Single-residue variants of a minibinder against a Bacillus virion structural protein

The target was the low copy number virion structural protein from Bacillus, or possibly one domain of it. The site consisted mostly of loops, with a few residues from adjoining strands. All structures and outcomes were computed rather than measured, so every effect on binding is a prediction.

Target sequence: MGFSVNYMAGGRFDTPYFPTKTKPYVKGRRIGIYDAMHIDKTTLSFDTEIIAFSVAASNYSDSDHWSLFINDELIADEVYIKDVPEGFNFSVIKPIPAGAILRFEYHNRSAEQKTVWLNYQLLKD

Starting binder sequence: SLLEELKRIRKRLEDELNRILRRYAADDAELAEVPGDSKRARELRAEIAKLINILATLWAQWDEVKAKIEEVENQ

Structure prediction before any mutation:
């Protein structure tokens, strides 16, 4: 017959990958990298869920890497940049409360000046 | 504390990295303005090579300090 909605984990609502928000929203950033250590911070005024993150550069060096933090939680640790645009999908729902700091750190080990484009792919209410 | 001292050292390394890169960028810009077979061009290329080695050393030190910070934070 029907299942009780009050039973414990194991029903449809306990899948770890199902988002709770339905509207797509992308927050993009274009940043100039002129230093060896560059920090980019952004925030949003509303609650979201992050589903993907992508990075592209005007020129690529296999010695450069980047890190991503959300409210000081390390999400991506020293991901090396390669000769193509890159990114990753979140396999676990990550809620991002309004006011959370999205921090991207670029380590320019190649000593080359470049432009970096990043996109936070989000869901919102 | 040890963690705060390590974080101060990391910050000093980051500042030094940026300072050295700005010197590299200034030398590279001057190199573009001088005749390529000049004595000045040879001097600039030699200095640029030294700055690249300094950057590599500073990055290695930064990596070591970061690893120590992570070790302390995980204990």
């Amino acid at each position: 017959m029907g299942f009780s909605v009050n039973y414990m984990a194991g029903g449809r609502f306990d899948t770890p990958y199902f988002p709770t928000k339905t509207k797509p929203y992308v927050k993009g950033r274009r940043i100039g990298i002129y230093d060896a250590m560059h920090i980019d911070k952004t925030t949003l005024s509303f609650d979201t869920e992050i589903i993907a993150f992508s990075v592209a550069a005007s020129n690529y060096s296999d010695s450069d890497h980047w890190s991503l933090f959300i409210n000081d939680e390390l999400i991506a640790d020293e991901v090396y940049i390669k000769d193509v645009p890159e990114g990753f999908n979140f396999s676990v729902i990550k809620p991002i409360p309004a006011g959370a700091i999205l921090r991207f750190e670029y380590h320019n080990r190649s000593a080359e000046q470049k432009t970096v484009w990043l996109n936070y792919q989000l869901l919102k209410d | 504390s040890l963690l705060e001292e390590l974080k101060r050292i990391r910050k000093r390394l980051e500042d030094e990295l940026n300072r050295i890169l700005r010197r590299y960028a200034a030398d590279d810009a001057e190199l573009a303005e001088v005749p390529g077979d000049s004595k000045r061009a040879r001097e600039l290329r030699a200095e640029i090579a030294k700055l690249i080695n300094i950057l590599a050393t500073l990055w290695a030190q930064w990596d070591e300090v970061k690893a120590k910070i992570e070790e302390v934070e995980n204990q």

The 75-residue binder met the site with two helices. On helix 1, E14, N18, L21 and R22 faced the target segment D35 to M37, while L21 and Y24 touched target A111. On helix 2, W59 and W62 lay against target M37 and H107, and D63, K66 and E70 faced a charged patch formed by target D77, E78 and R109. Each variant carried one binder edit and was compared with the baseline, the best design up to that point.

D63N, on helix 2, ranked far worse than the starting design. Binder D63 had formed a salt bridge with target R109 while lying near the like charge of target E78. With asparagine, similar in size but neutral, the binder could not be placed reliably on the target. This suggested that the attraction to R109 outweighed any repulsion from E78.

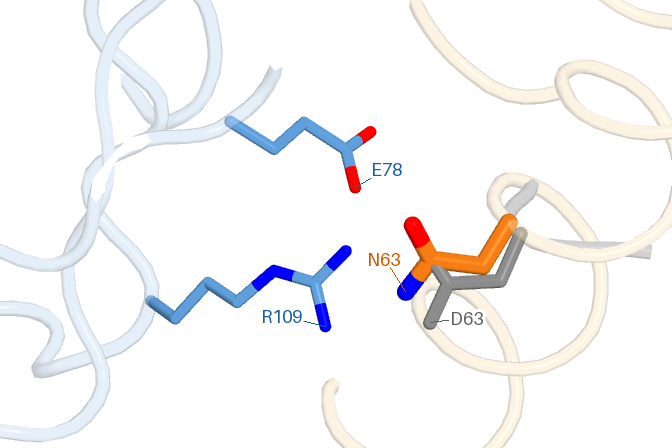
D63N laid onto the baseline pose near target E78 and R109, with the old side chain in gray, the new one in orange and target residues in blue. Only one of the repeated predictions is pictured each time, with dashes for its possible hydrogen bonds; some don't hold up in repeat predictions, and the text doesn't count them.

On helix 1, L17F also ranked far worse. Binder L17 had only grazed target A36, and the variant had no well-defined binding mode. So slight a contact did not explain the loss, although the larger ring may have crowded the interface or the binder's own helices.

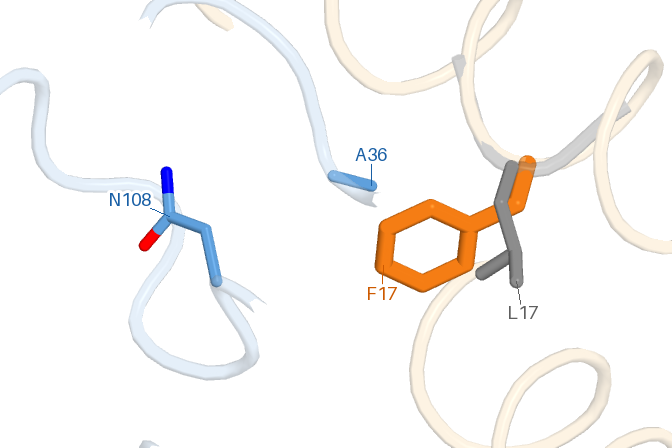
L17F laid onto the baseline pose near target A36 and N108.

A25I ranked better and became the baseline. Alanine at this helix 1 position had scarcely reached target Q113, whereas isoleucine packed against it. The larger, branched side chain probably filled space that a methyl group had left open.

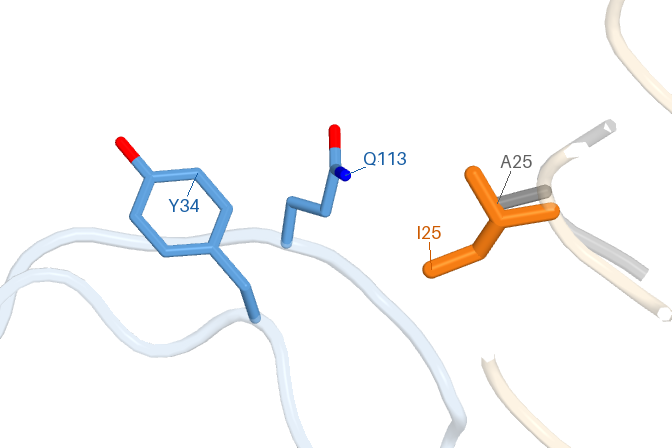
A25I with target Y34 and Q113.

One helical turn away, L21A ranked far better and was carried forward with A25I. Leucine had contacted target D35, A36 and A111, and alanine kept the first two. New packing appeared elsewhere, between binder R22 and target D35 and between binder I25 and target Y34. Removing bulk may have let helix 1 settle against the target, so that neighboring residues gained more than position 21 lost.

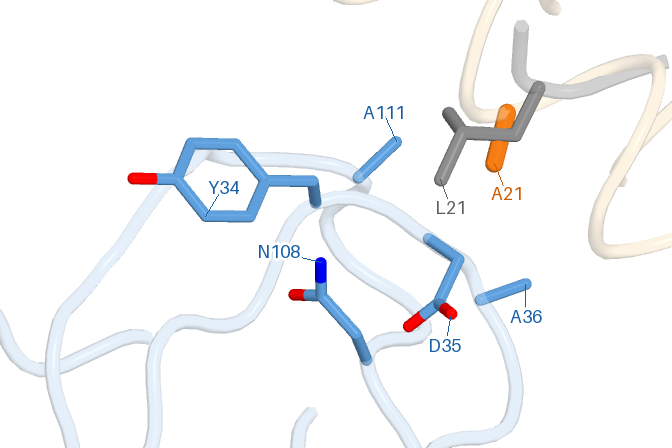
L21A with target Y34, D35, A36, N108 and A111.

The R22N variant ranked far worse than this new baseline. Binder R22, on helix 1, had both rested against target D35 and formed a salt bridge with it. Asparagine instead made a hydrogen bond to the backbone of target Y34, which apparently could not make up for the charge and reach of arginine.

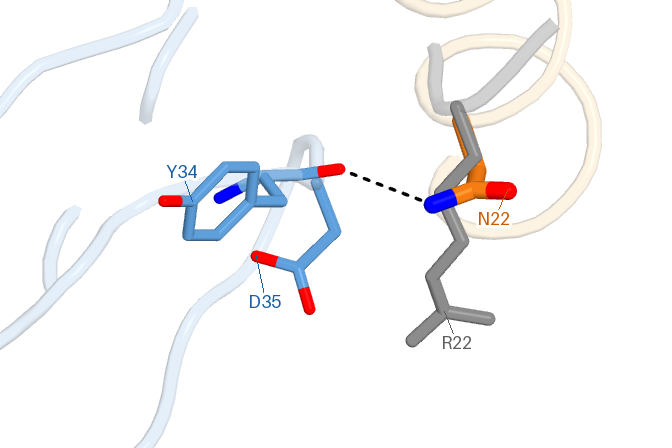
R22N with target Y34 and D35.

A49Q left the ranking about the same and was not kept. Neither alanine nor glutamine at this helix 2 position made a consistent contact with the target, so the added amide had no evident partner there.

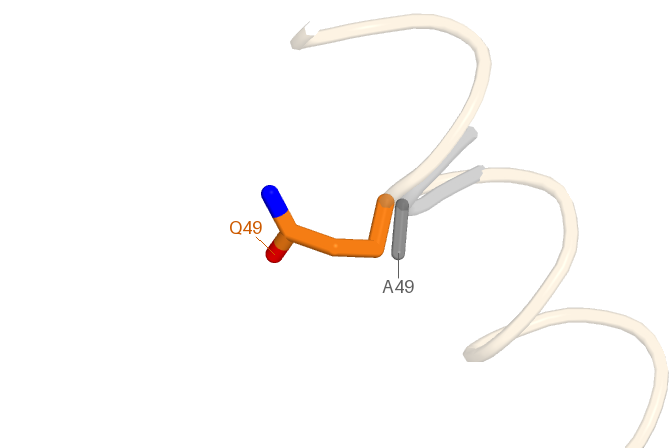
A49Q, with no target residue close enough to be drawn.

With E33A, the design again ranked level with the baseline, which stayed in place. This helix 1 residue had no lasting target contact before or after the edit, and its negative charge seemed to matter little.

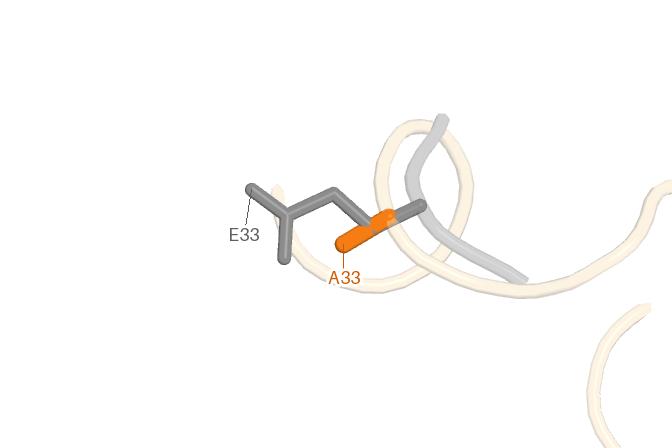
E33A, with no target residue within drawing range.

N18K ranked far worse. From helix 1, binder N18 had packed against target D35 and M37 and hydrogen-bonded to the backbone of target A36 and M37. The lysine variant gave no dependable model of the complex. An asparagine amide can both donate and accept hydrogen bonds, and the longer, charged lysine, which only donates, probably could not reproduce that pairing.

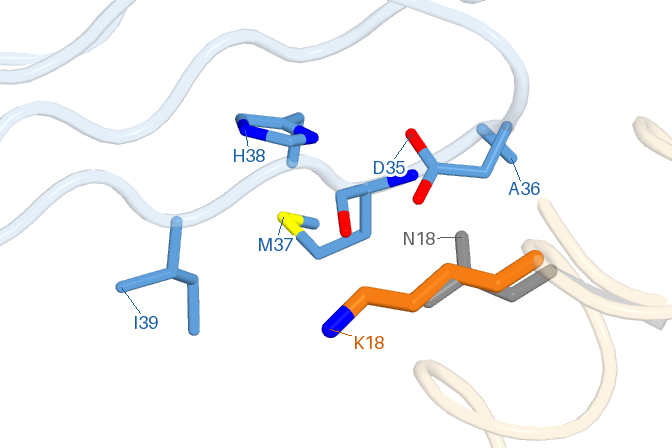
N18K laid onto the baseline pose near target D35, A36, M37, H38 and I39.

Near the end of helix 2, E70D made no appreciable difference to the ranking and was set aside. Binder E70 had sat close to the like charge of target D77, and aspartate did too. Shortening the side chain presumably left any repulsion much as it was.

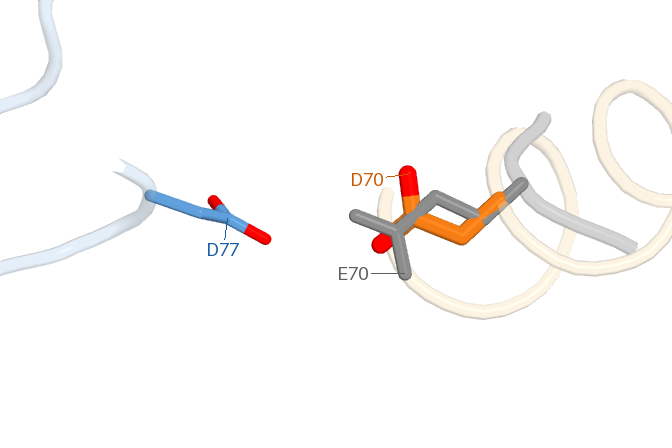
E70D with target D77.

K66R ranked far worse, despite preserving the charge. Binder K66, on helix 2, had formed salt bridges with both target D77 and E78 and packed against E78. With arginine, the placement of the binder became uncertain. Its broad, flat guanidinium group may have fitted the two carboxylates less well than the compact amine of lysine.

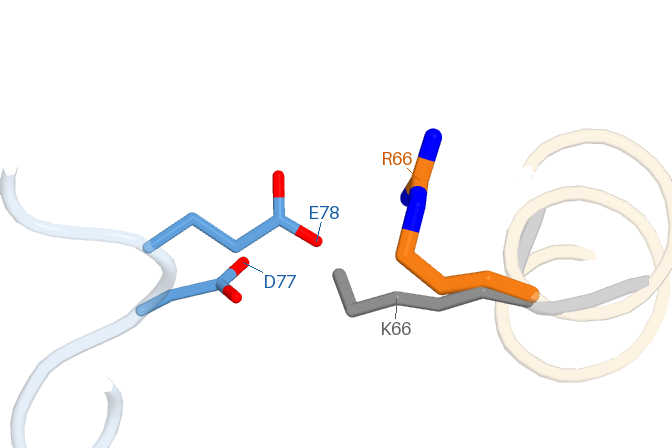
K66R laid onto the baseline pose near target D77 and E78.

The ranking was also far worse for W59A. Binder W59, on helix 2, had touched target A36, M37, H107 and R109, spanning two separate stretches of the chain. No reliable complex emerged with alanine, most likely because a methyl group left bare the surface that the indole ring had covered.

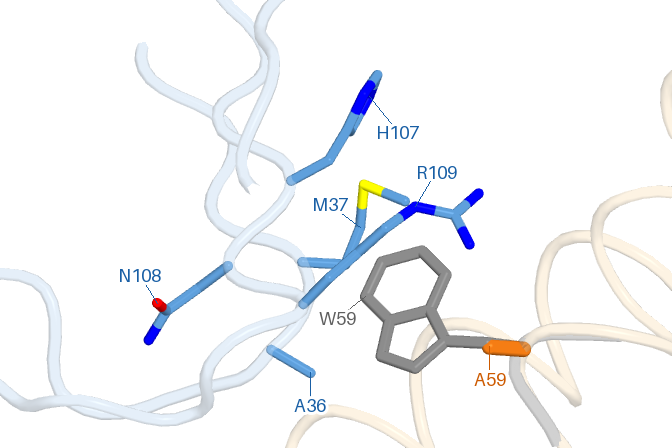
W59A laid onto the baseline pose near target A36, M37, H107, N108 and R109.

D63A ranked far worse. Like the earlier asparagine, alanine removed the binder carboxylate that paired with target R109, and the binder had no settled position. The same result from a polar and a nonpolar replacement pointed to the negative charge as the important feature.

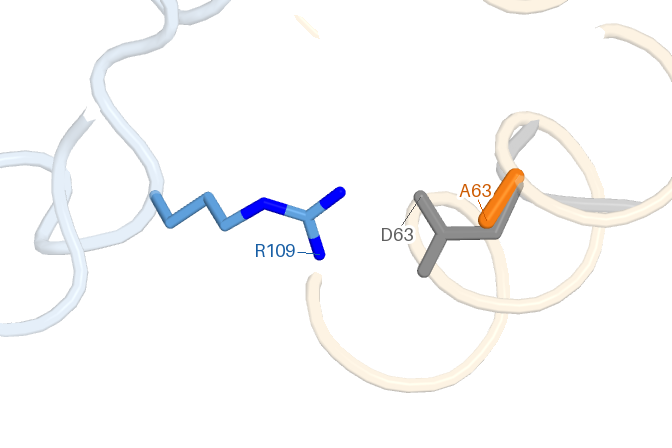
D63A laid onto the baseline pose near target R109.

Back on helix 1, Y24F ranked far worse. Binder Y24 had lain against target A111, and removing only its hydroxyl left the binding mode uncertain. The packing contact did not account for this, though the position may have needed a polar tip.

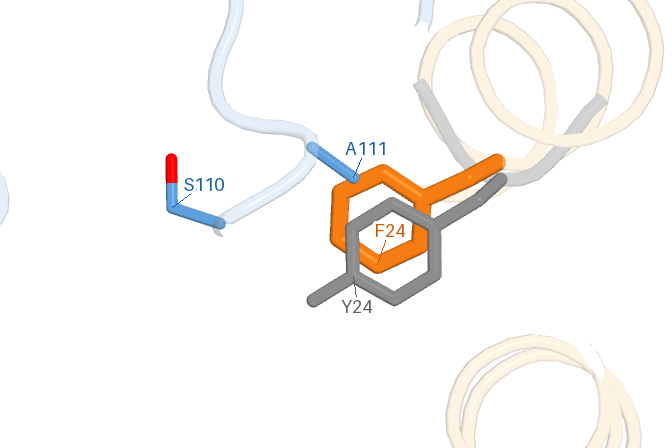
Y24F laid onto the baseline pose near target S110 and A111.

N18V produced a far worse ranking, and the binder could not be positioned with confidence. Valine is close to asparagine in size, but its branched, nonpolar side chain cannot hydrogen-bond to the backbone of target A36 and M37. Loss of those bonds was the likely cause.

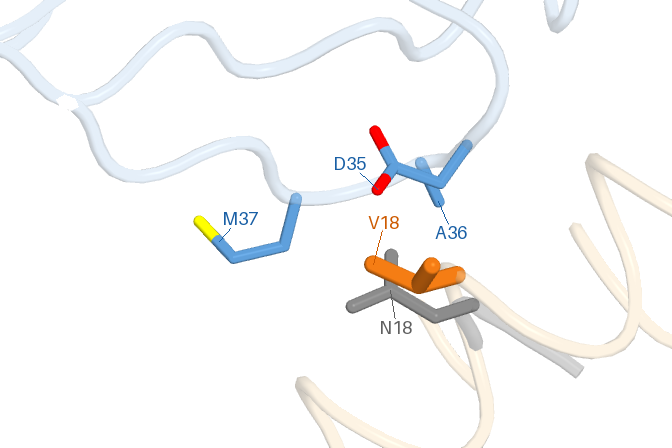
N18V laid onto the baseline pose near target D35, A36 and M37.

At the same position, N18Q likewise ranked far worse and gave no trustworthy complex. Glutamine kept the amide but carried it one methylene farther out. Together, the lysine, valine and glutamine variants implied that the target backbone at A36 and M37 called for both the chemistry and the length of asparagine.

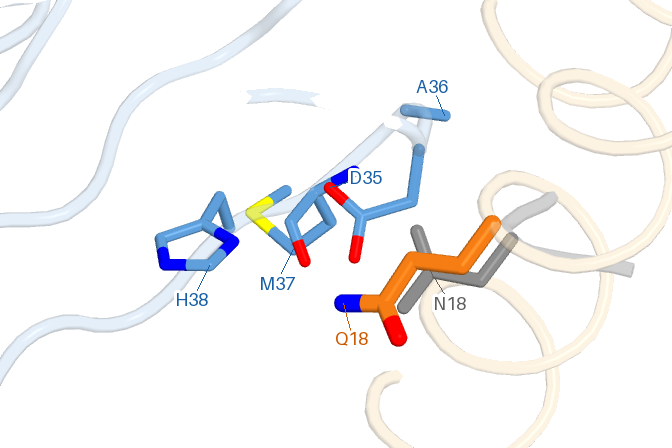
N18Q laid onto the baseline pose near target D35, A36, M37 and H38.

R42K ranked on a par with the baseline and was not adopted. Neither side chain at this helix 2 position engaged the target consistently. That probably explained why exchanging arginine and lysine was tolerated here but not at binder position 66.

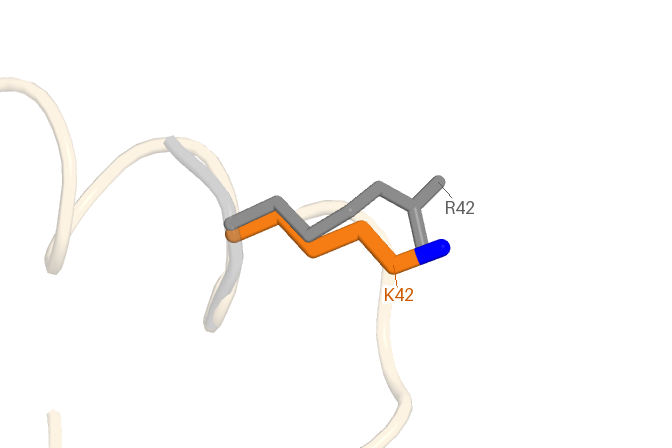
R42K, with no target residue near enough to be shown.

The Y24L variant ranked far worse. Leucine replaced the ring that had rested on target A111, and no clear binding mode remained. As with phenylalanine, a purely hydrophobic side chain appeared insufficient beside this target loop.

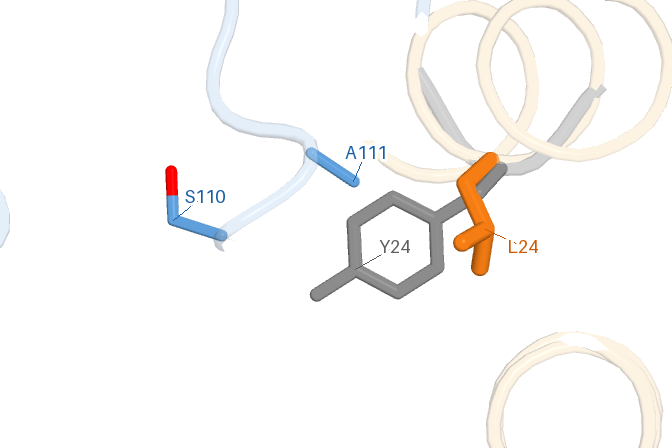
Y24L laid onto the baseline pose near target S110 and A111.

Y24K ranked better and became the baseline. Lysine preserved the packing against target A111 and added a hydrogen bond to its backbone, while binder I25 gained contact with target E112. The lysine methylenes could supply the packing while the amine served as a donor. Tyrosine and lysine both end in a polar group that phenylalanine and leucine lack, so the series suggested a preference for a long side chain with a polar tip.

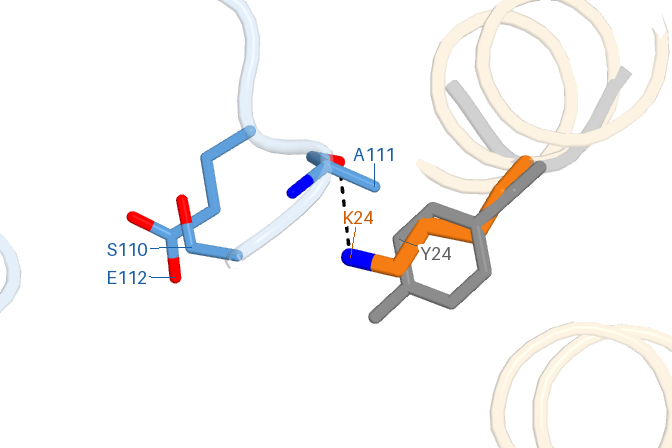
Y24K with target S110, A111 and E112.

The best design overall combined L21A, Y24K and A25I. It ranked far better than the starting design, and its interface was predicted with confidence.

Final binder sequence: SLLEELKRIRKRLEDELNRIARRKIADDAELAEVPGDSKRARELRAEIAKLINILATLWAQWDEVKAKIEEVENQ

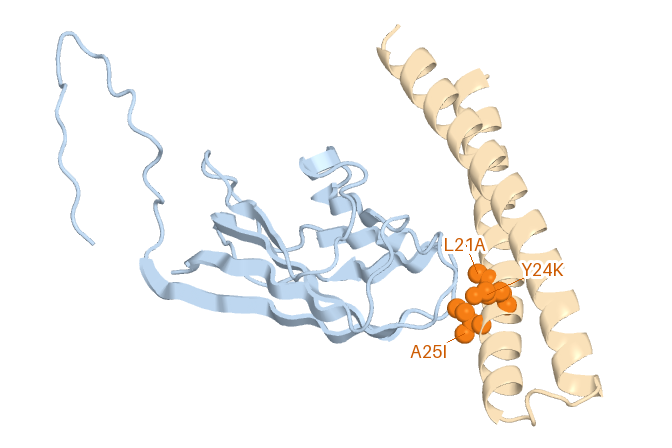
The whole final complex, with the target in pale blue, the binder in pale orange and the side chains that differ from the start (A21, K24 and I25) as orange spheres.

On binder helix 1, the predictions favored asparagine at 18 to hydrogen-bond to the backbone of target A36 and M37, and arginine at 22 to pair with target D35. They preferred a small residue at 21, against target D35 and A36, and a larger hydrophobic one at 25, where isoleucine reached target Y34, A111, E112 and Q113. Position 24 was best served by a long side chain able to pack against target A111 and donate a hydrogen bond to its backbone.

On binder helix 2, they favored tryptophan at 59 to cover target A36, M37, H107 and R109, aspartate at 63 opposite target R109, and lysine at 66 to bridge target D77 and E78. Binder E14 and W62 also packed against target M37, but neither was varied. Edits at binder positions 33, 42 and 49, outside the interface, made little difference, as did shortening the acid at 70. The predictions argued against added bulk at 17, purely hydrophobic residues at 24, loss of the ring at 59 and loss of charge at 22 or 63. Even conservative replacements were disfavored at 18 and 66, where a single side chain made polar contacts with two target residues.